Tuning a minibinder against a Streptomyces TetR-like protein

The most distinctive residue of this site was a proline near the start of a helix, a small nonpolar knob with arginines on either side. It belonged to the target, a TetR-like C-terminal domain-containing protein from Streptomyces, and the binder was a helical miniprotein of 63 residues. All structures here were predicted, and every effect on binding was a computational judgment of the modelled interface, with nothing measured.

Target sequence: MPARPRSTAAGAPRPDCSSKPSPTPSPASATPPPQPRTGSLRTDLVRLLGAFADALDRPHGRALRPLLAQRARHPELYAEVYRRVVLPHKEILLGVLGAAVERGEAGPGALGVRTAATAPRLVIAAHMEQGTVPRDEVEALVDEVLMPLFTAGGGGNVPGPEERSTMGA

Starting binder: SETVERFRLLWRFATEDSDGDPEDEQEALDFVVYALRPYLRDRGGSDEEIEAAIEALRRAVRQ

Predicted complex (target, then binder):
Amino acid sequence: MPARPRSTAAGAPRPDCSSKPSPTPSPASATPPPQPRTGSLRTDLVRLLGAFADALDRPHGRALRPLLAQRARHPELYAEVYRRVVLPHKEILLGVLGAAVERGEAGPGALGVRTAATAPRLVIAAHMEQGTVPRDEVEALVDEVLMPLFTAGGGGNVPGPEERSTMGA
Amino acid sequence: SETVERFRLLWRFATEDSDGDPEDEQEALDFVVYALRPYLRDRGGSDEEIEAAIEALRRAVRQ
């Protein structure tokens, strides 16, 4: 591959004097994305959870699988991976859900600890089962599970007969 | 040190499925250094101590 960065001379293999102090050549996927703010909960969730699935595909995210299996043996290592990979995406998720609640698109229950945690947990579980989580699987998780979960109990929702008839079996 | 060996183990977990791919191994090492540096700083590590630990980690990974 003959390509060289156009902004850097060929004799400069490492741009160590760049004006941006990158805290890491850490993979960009270890750095969470900025919070998506499209005005649509669905679109924001798909973007955020897609980025999270990509992070799980990188070596540092792949470490999570054996650490979950051996969590009691290496709790401090699990905590470091969780802090660096999982927690930043979860914090952005809370921002996405909070904005959706403010717009009236999600119920305030979406911010409940267990409710919000469902999103990263579903993606992690799918990744452990399938090895990767492609975009269409992220969309399916969002459309079939997370949107119904996060929009339930949106404050003004009147219990309808159809809700009773689906449960009335 | 105990900390360096613990973070070397993290590197092994990160590369368990990499089948020796040098790009994956380097990416995993970059992540482990990224995690080690603030870990030690939060525990009072000086710049000199942190750099020495990172160098020891790089050496341990190459073995």
């Amino acid at each position: 591959m003959p390509a060289r960065p156009r902004s850097t001379a060929a004799g400069a293999p490492r741009p160590d004097c760049s004006s941006k102090p990158s805290p890491t050549p850490s993979p960009a996927s270890a750095t969470p994305p900025p919070q998506p703010r499209t005005g649509s909960l669905r679109t924001d969730l798909v973007r955020l959870l897609g980025a999270f699935a990509d992070a799980l595909d990188r070596p540092h995210g792949r470490a999570l699988r054996p650490l979950l299996a051996q969590r009691a043996r290496h709790p401090e290592l699990y905590a470091e991976v969780y802090r660096r990979v999982v927690l930043p995406h979860k914090e952005i998720l809370l921002g996405v859900l909070g904005a959706a609640v403010e717009r009236g698109e999600a119920g305030p229950g979406a911010l409940g600890v267990r409710t919000a945690a469902t999103a990263p947990r579903l993606v992690i579980a799918a990744h452990m089962e399938q090895g990767t989580v492609p975009r269409d699987e992220v969309e399916a998780l969002v459309d079939e599970v997370l949107m119904p979960l996060f929009t339930a109990g949106g404050g003004g929702n009147v219990p309808g007969p159809e809700e009773r008839s689906t449960m009335g079996a | 040190s105990e900390t360096v060996e613990r973070f070397r183990l993290l590197w092994r977990f990160a590369t368990e499925d990499s089948d020796g791919d040098p790009e994956d191994e380097q990416e995993a090492l970059d992540f482990v250094v990224y995690a080690l540096r603030p870990y030690l700083r939060d525990r009072g590590g000086s710049d000199e101590e942190i750099e020495a630990a990172i160098e020891a980690l790089r050496r341990a990974v190459r073995q």

That proline was the target's Pro59. At the outset the binder covered it with Ala14, Asp24 and Glu27, the two acids also pairing with the target's Arg62 and Arg58, respectively. The binder's first helix lay across a nonpolar patch around the target's Leu67 and Leu77, while its second set Phe31 against the target's His60, Val81, Arg84 and Val85. Each mutant was made from, and compared with, the best design so far, the incumbent. Substitutions always refer to the binder.

The first mutant carried R6Y, in the first helix, where the arginine had rested on the target's Glu76 and Leu77 and formed a salt bridge with Glu76. The substitution was computed to be unfavorable. Tyrosine still touched both residues, but a neutral ring could not supply the charge pairing, which probably explained the loss.

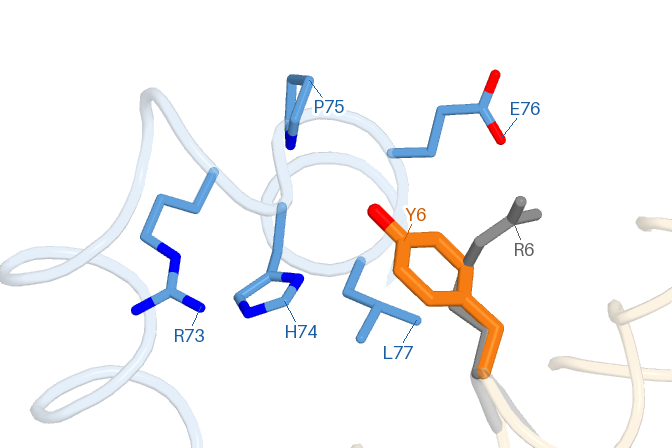
R6Y beside the target's Glu76 and Leu77, with the old side chain in gray, the new one in orange and target residues in blue. Only one of the repeated predictions is pictured each time, with dashes for its possible hydrogen bonds; the text follows the consensus of the predictions, so the two can differ.

D24E lengthened the second-helix acid that lay on the target's Pro59 and paired with Arg62. This mutant was a better predicted binder and became the incumbent. Glutamate kept the same partners, and the binder's Tyr34 picked up the target's Ala30. The extra methylene may have let the carboxylate reach Arg62 more comfortably.

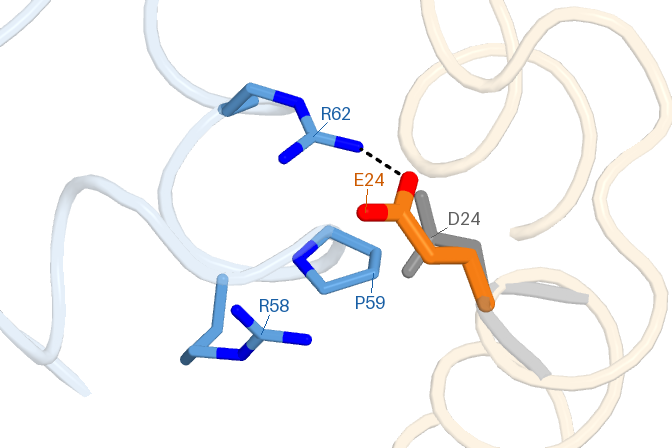
D24E with the target's Arg58, Pro59 and Arg62.

E24Y then put an aromatic ring in place of that glutamate, the partner of Pro59 and Arg62. The result was a poorer predicted binder. Tyrosine stayed on Pro59, but the salt bridge went and the binder shifted. Its Ala28 reached Pro59, while its Ser18 lost a hydrogen bond to Arg62 and its Phe31 left Val85. The charge apparently helped hold the whole pose in place.

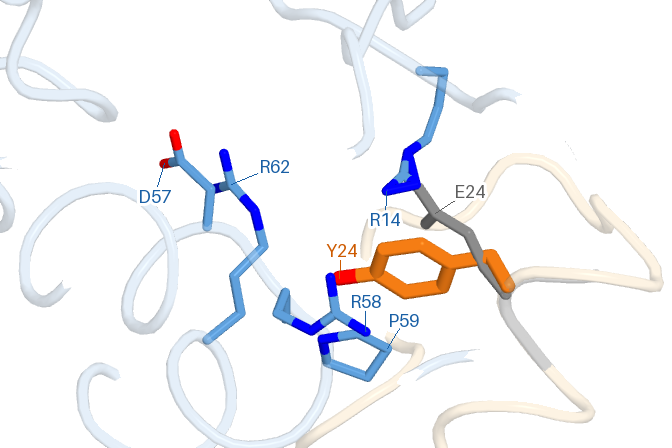
E24Y near the target's Arg58, Pro59 and Arg62.

The next mutant combined F13Y, E24D, Q26R and V32A. Phe13 had covered the target's Ala63, Pro66, Leu67 and His74, Glu24 had held Pro59 and Arg62, and the other two had no consistent partner. The set was computed to be unfavorable. Tyr13 lost His74 and Asp24 lacked the salt bridge, although the binder's Pro38 gained contact with Arg84. Undoing the earlier glutamate substitution was a plausible cause, but the four effects could not be separated.

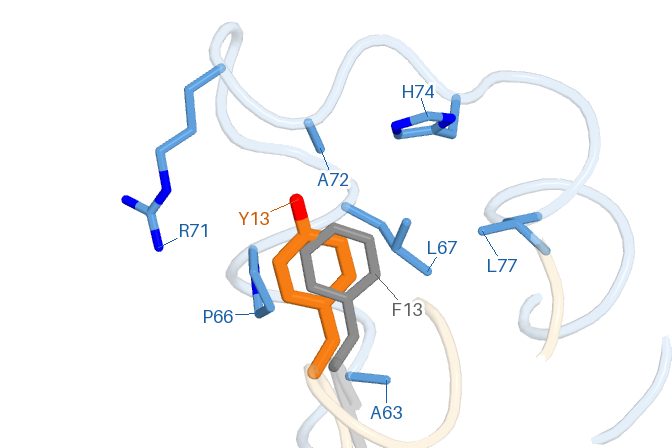
F13Y among the target's Ala63, Pro66, Leu67 and His74.

F7L, F13L, P38G and Y39F came together. Besides Phe13 on its nonpolar patch, these involved only glancing contacts, with Phe7 near the target's Glu80, Pro38 near Arg84, and Tyr39 near Glu76 and Glu80. Predicted binding was poorer. Leu13 kept only Pro66 and Leu67, and the other three remained marginal. Lost nonpolar contact was one possible reason, though this mutant alone could not say which substitution mattered.

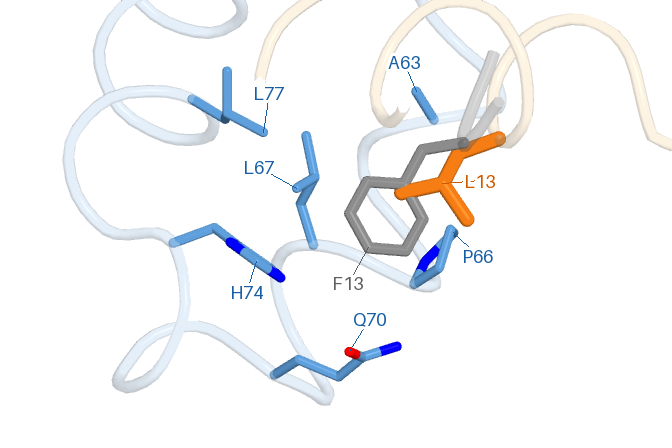
F13L with the target's Ala63, Pro66, Leu67 and His74.

V33Q and D42V changed two second-helix residues that had no lasting contact with the target. The pair was computed to be roughly neutral, and the incumbent stayed. Neither new side chain found a partner, which would account for the indifference.

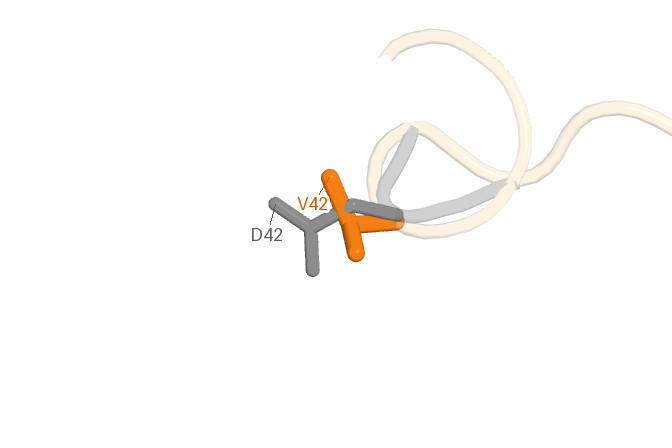
D42V, with no target residue near enough to draw.

R6T and P38Q replaced the arginine that engaged the target's Glu76 and Leu77 and the proline that grazed Arg84. This was a poorer predicted binder. Gln38 settled against Arg84, but Thr6 retained only Leu77. As with tyrosine at position 6, the salt bridge was missing, which made it the natural suspect.

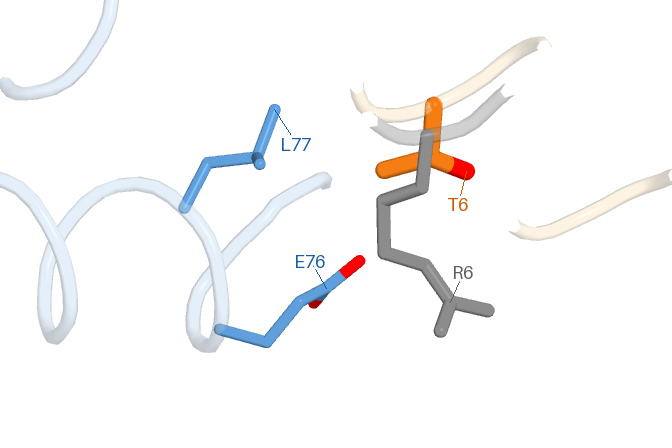
R6T beside the target's Glu76 and Leu77.

Another mutant carried S18G, E27V, D30L and F31Y. The binder's Ser18, in the loop, had hydrogen-bonded to Arg62, and its Glu27 had engaged the target's Ser29, Arg58 and Pro59. Its Asp30 had brushed the target's Thr24 and Pro27, while Phe31 sat against the target's Ala30, His60, Arg84 and Val85. The combination was computed to be strongly unfavorable, and the binder could no longer be placed reliably. Removing polar anchors while pushing a hydroxyl toward a largely nonpolar pocket offered several possible causes.

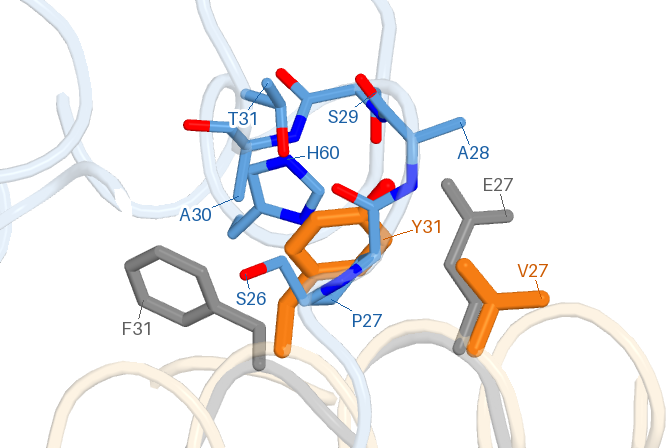
F31Y and E27V overlaid on the earlier pose, near the target's Ser29, Ala30 and His60.

E27R, on its own, reversed the charge of the residue that met the target's Ser29, Arg58 and Pro59. It gave a far poorer predicted binder, with no trustworthy pose. An arginine facing Arg58 would turn attraction into repulsion, so this position appeared to depend heavily on its acid.

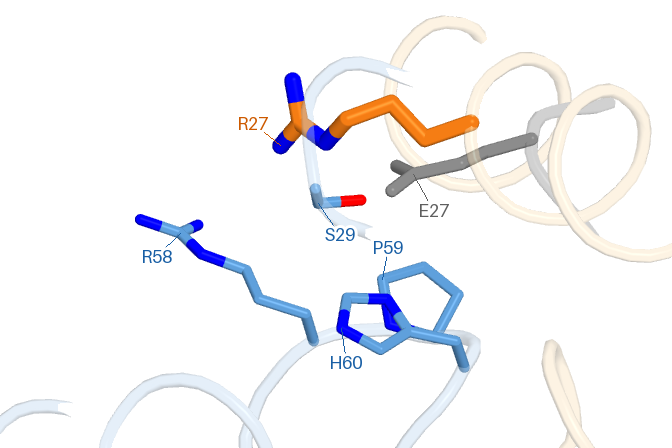
E27R with the target's Ser29, Arg58, Pro59 and His60.

D30Y enlarged a second-helix residue that only skimmed the target's Thr24 and Pro27. It was computed to be unfavorable. The tyrosine made no more than faint contact with the target's Pro25 and Pro27, and the binder's Tyr34 lost Ala30. The ring may have disturbed this proline-rich stretch without gaining any real grip on it.

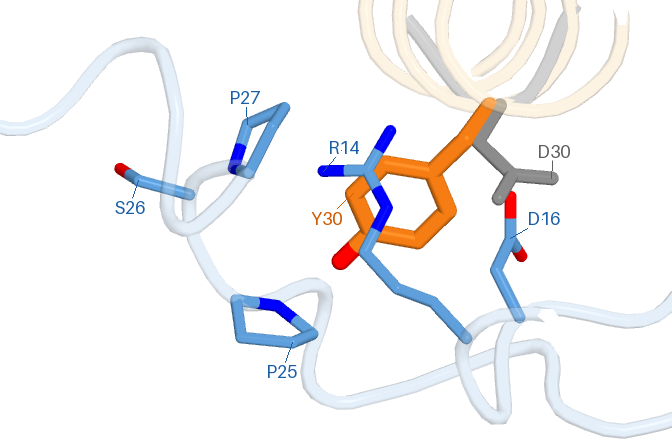
D30Y near the target's Pro25, Ser26 and Pro27.

F13L and P38G then returned as a pair, replacing the ring on the target's Ala63, Pro66, Leu67 and His74 and the proline at the edge of Arg84. A better predicted binder emerged, and both were carried forward. Leu13 again touched only Pro66 and Leu67, and Gly38 remained peripheral. Elsewhere the binder's Phe7 closed onto Glu80, its Arg37 reached the target's Thr24, and its Tyr34 gave up Ala30 and gained Pro25. A smaller side chain at 13, or the removal of a proline from the second helix, may have let the binder reseat. The earlier setback with this pair therefore seemed to have come from adding F7L, Y39F or both.

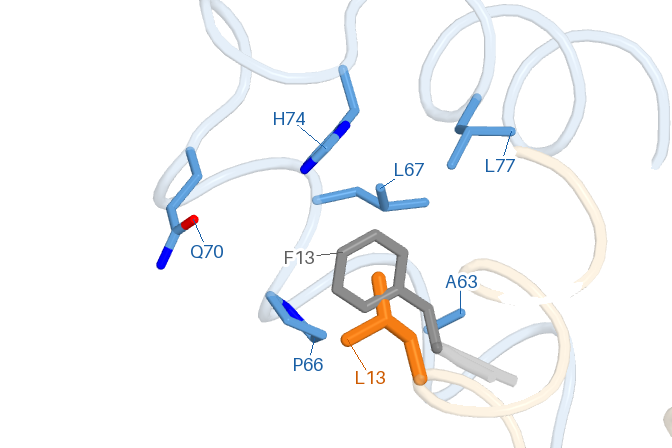
F13L against the target's Pro66 and Leu67, with Ala63 and His74 nearby.

F7M, L9V, E24Q and F31L touched both helices. Phe7 had lain on the target's Leu77 and Glu80, Leu9 on His74 and Leu77, Glu24 on Pro59 between Arg58 and Arg62, and Phe31 in the pocket around His60, Val81 and Val85. Together they were computed to be highly unfavorable, and no dependable pose remained. Losing two rings and a charge at once probably removed too much, but no single culprit could be named.

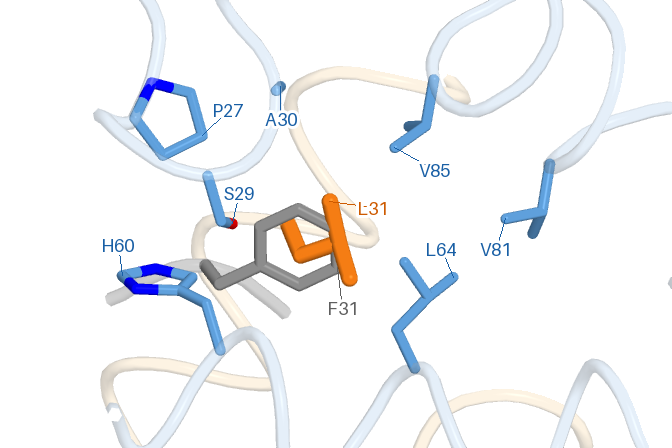
F31L among the target's His60, Leu64, Val81 and Val85.

L9Y, Y34R, Y39F and D42R formed the next set. Leu9 had touched the target's His74 and Leu77, and Tyr34 had lain along the target's Thr24 to Pro27 and on Arg84. Tyr39 had met Glu80, and Asp42 by now paired with Arg83. The set was computed to be favorable and became the incumbent. Tyr9 kept His74 and hydrogen-bonded to Gln70, Arg34 made a backbone hydrogen bond with Arg84, Phe39 rested on Glu76, and Arg42 formed a salt bridge with Glu80. The binder's Glu27 also reached His60, while several contacts with the target's proline-rich stretch disappeared. The new polar bonds may have outweighed the cost of putting Arg34 near the target's Arg84, and Arg42 near its Arg83 and Arg84, though the credit belonged to the group.

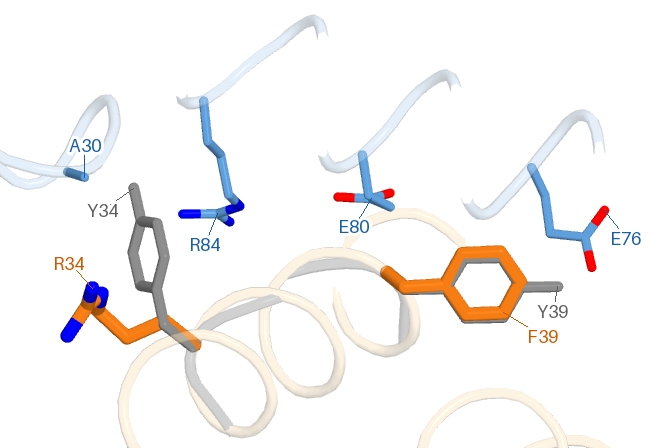
Y34R and Y39F with the target's Glu76, Glu80 and Arg84.

A35I added bulk to a second-helix residue that had only just reached the target's Glu80 and Arg84. The mutant was a much poorer predicted binder. Isoleucine pressed against Glu80, Val81 and Arg84, and the binder's Arg34 leaned on Arg84, but its Glu27 lost His60. Despite the added contact, the branched side chain probably acted as a wedge where the helices needed to lie close.

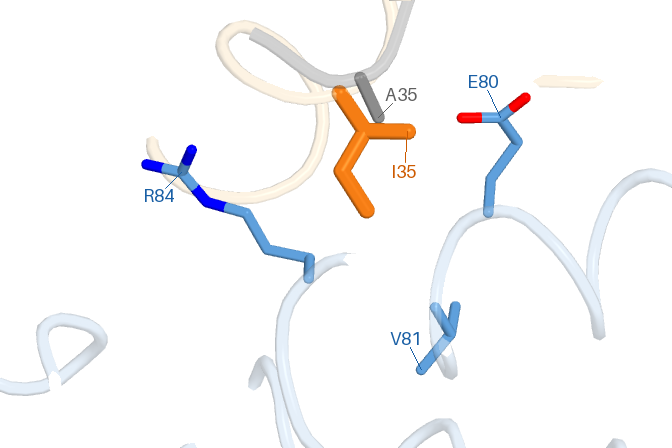
A35I facing the target's Glu80, Val81 and Arg84.

L10E introduced an acid where the first helix had placed a leucine on the target's Leu77. This substitution was computed to be severely unfavorable, leaving the binding mode uncertain. Burying a carboxylate against a nonpolar surface costs it its hydration, the likeliest explanation here.

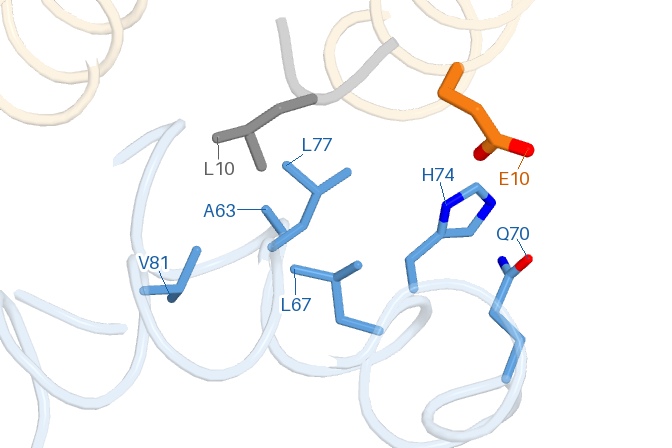
L10E overlaid on the earlier pose, near the target's Leu67, Leu77 and Val81.

F7M, L10M, E24H and E27Y replaced two residues that covered the target's Leu77 and the two acids that flanked Pro59 and paired with Arg62 and Arg58. Predicted binding was far poorer, and the model found no convincing arrangement. The loss of both acids fitted the earlier single substitutions at 24 and 27, although the methionines may also have contributed.

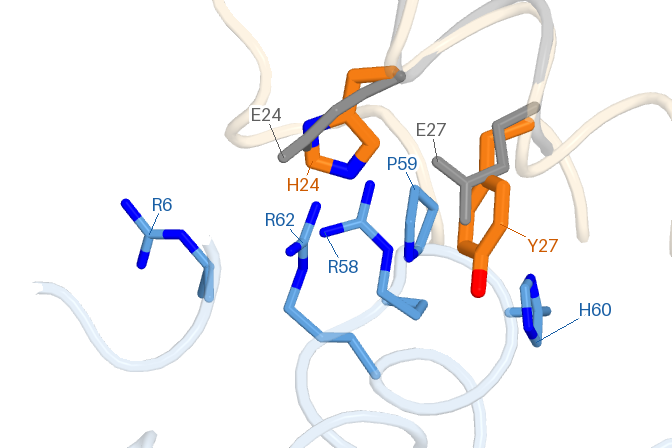
E27Y and E24H overlaid on the earlier pose, beside the target's Arg58, Pro59, His60 and Arg62.

D30E lengthened a binder acid that now had no regular partner on the target. Predicted binding was essentially unchanged, so the incumbent was kept. Glutamate made no steady contact either, and presumably faced solvent.

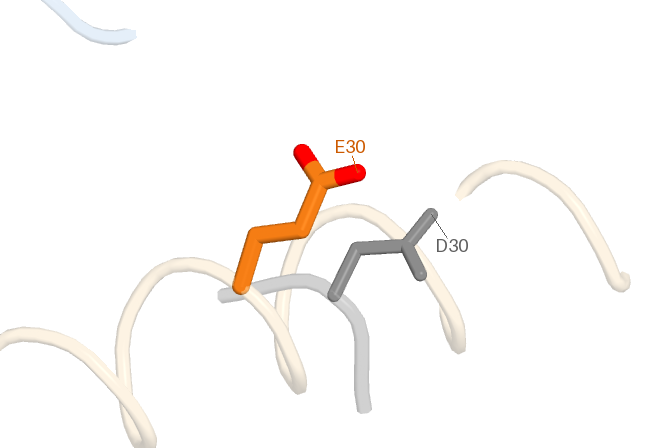
D30E, with no target residue within drawing range.

A14F, E24L, E27R and A35V altered the three binder residues around the target's Pro59, including the partners of Arg58 and Arg62, along with the alanine near Glu80 and Arg84. This mutant was a far poorer predicted binder and had no reliable pose. E27R had been enough for that in an earlier incumbent, so little could be concluded about the other three.

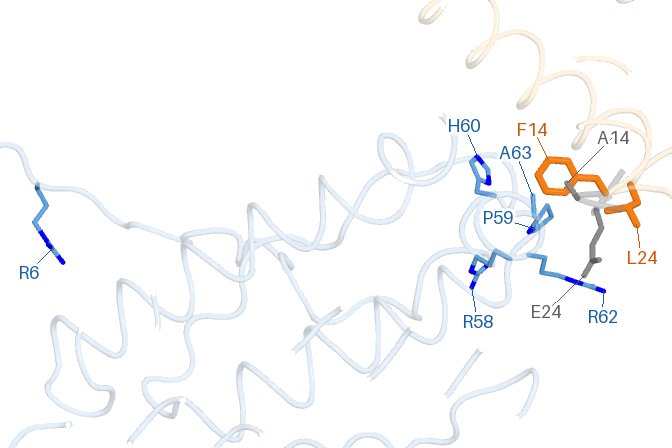
A14F and E24L around the target's Arg58, Pro59 and Arg62.

The best design overall was thus the incumbent carrying L9Y, F13L, D24E, Y34R, P38G, Y39F and D42R. It was a far better predicted binder than the starting design, and its interface was modelled with confidence.

Final binder: SETVERFRYLWRLATEDSDGDPEEEQEALDFVVRALRGFLRRRGGSDEEIEAAIEALRRAVRQ

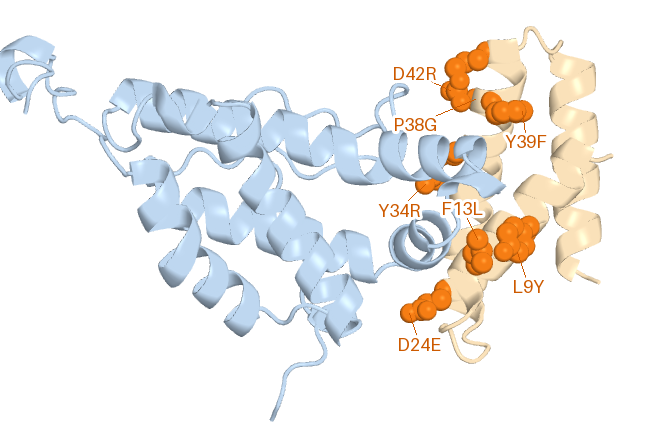
The whole final complex, with the target in pale blue, the binder in pale orange and the side chains that differ from the start as orange spheres.

The predictions favored a binder that met the target's Arg58, Pro59 and Arg62 with glutamates at 24 and 27, supported by Ser18 and Ala14. They favored nonpolar cover for the target's Leu77 from Phe7 and Leu10, with Leu13 on Pro66 and Leu67. Phe31 filled the pocket by the target's His60, Val81 and Val85, though it was never varied alone, and position 35 did best as a small alanine. At the rim, arginine at 6 was preferred to the neutral replacements tried, even though its salt bridge was absent from the final model, and Tyr9, Arg34, Phe39 and Arg42 were favored as a set. The things to avoid, by these predictions, were losing the acid at 24, a positive charge at 27, a buried charge at 10, and extra bulk at 35 or, less severely, a large ring at 30.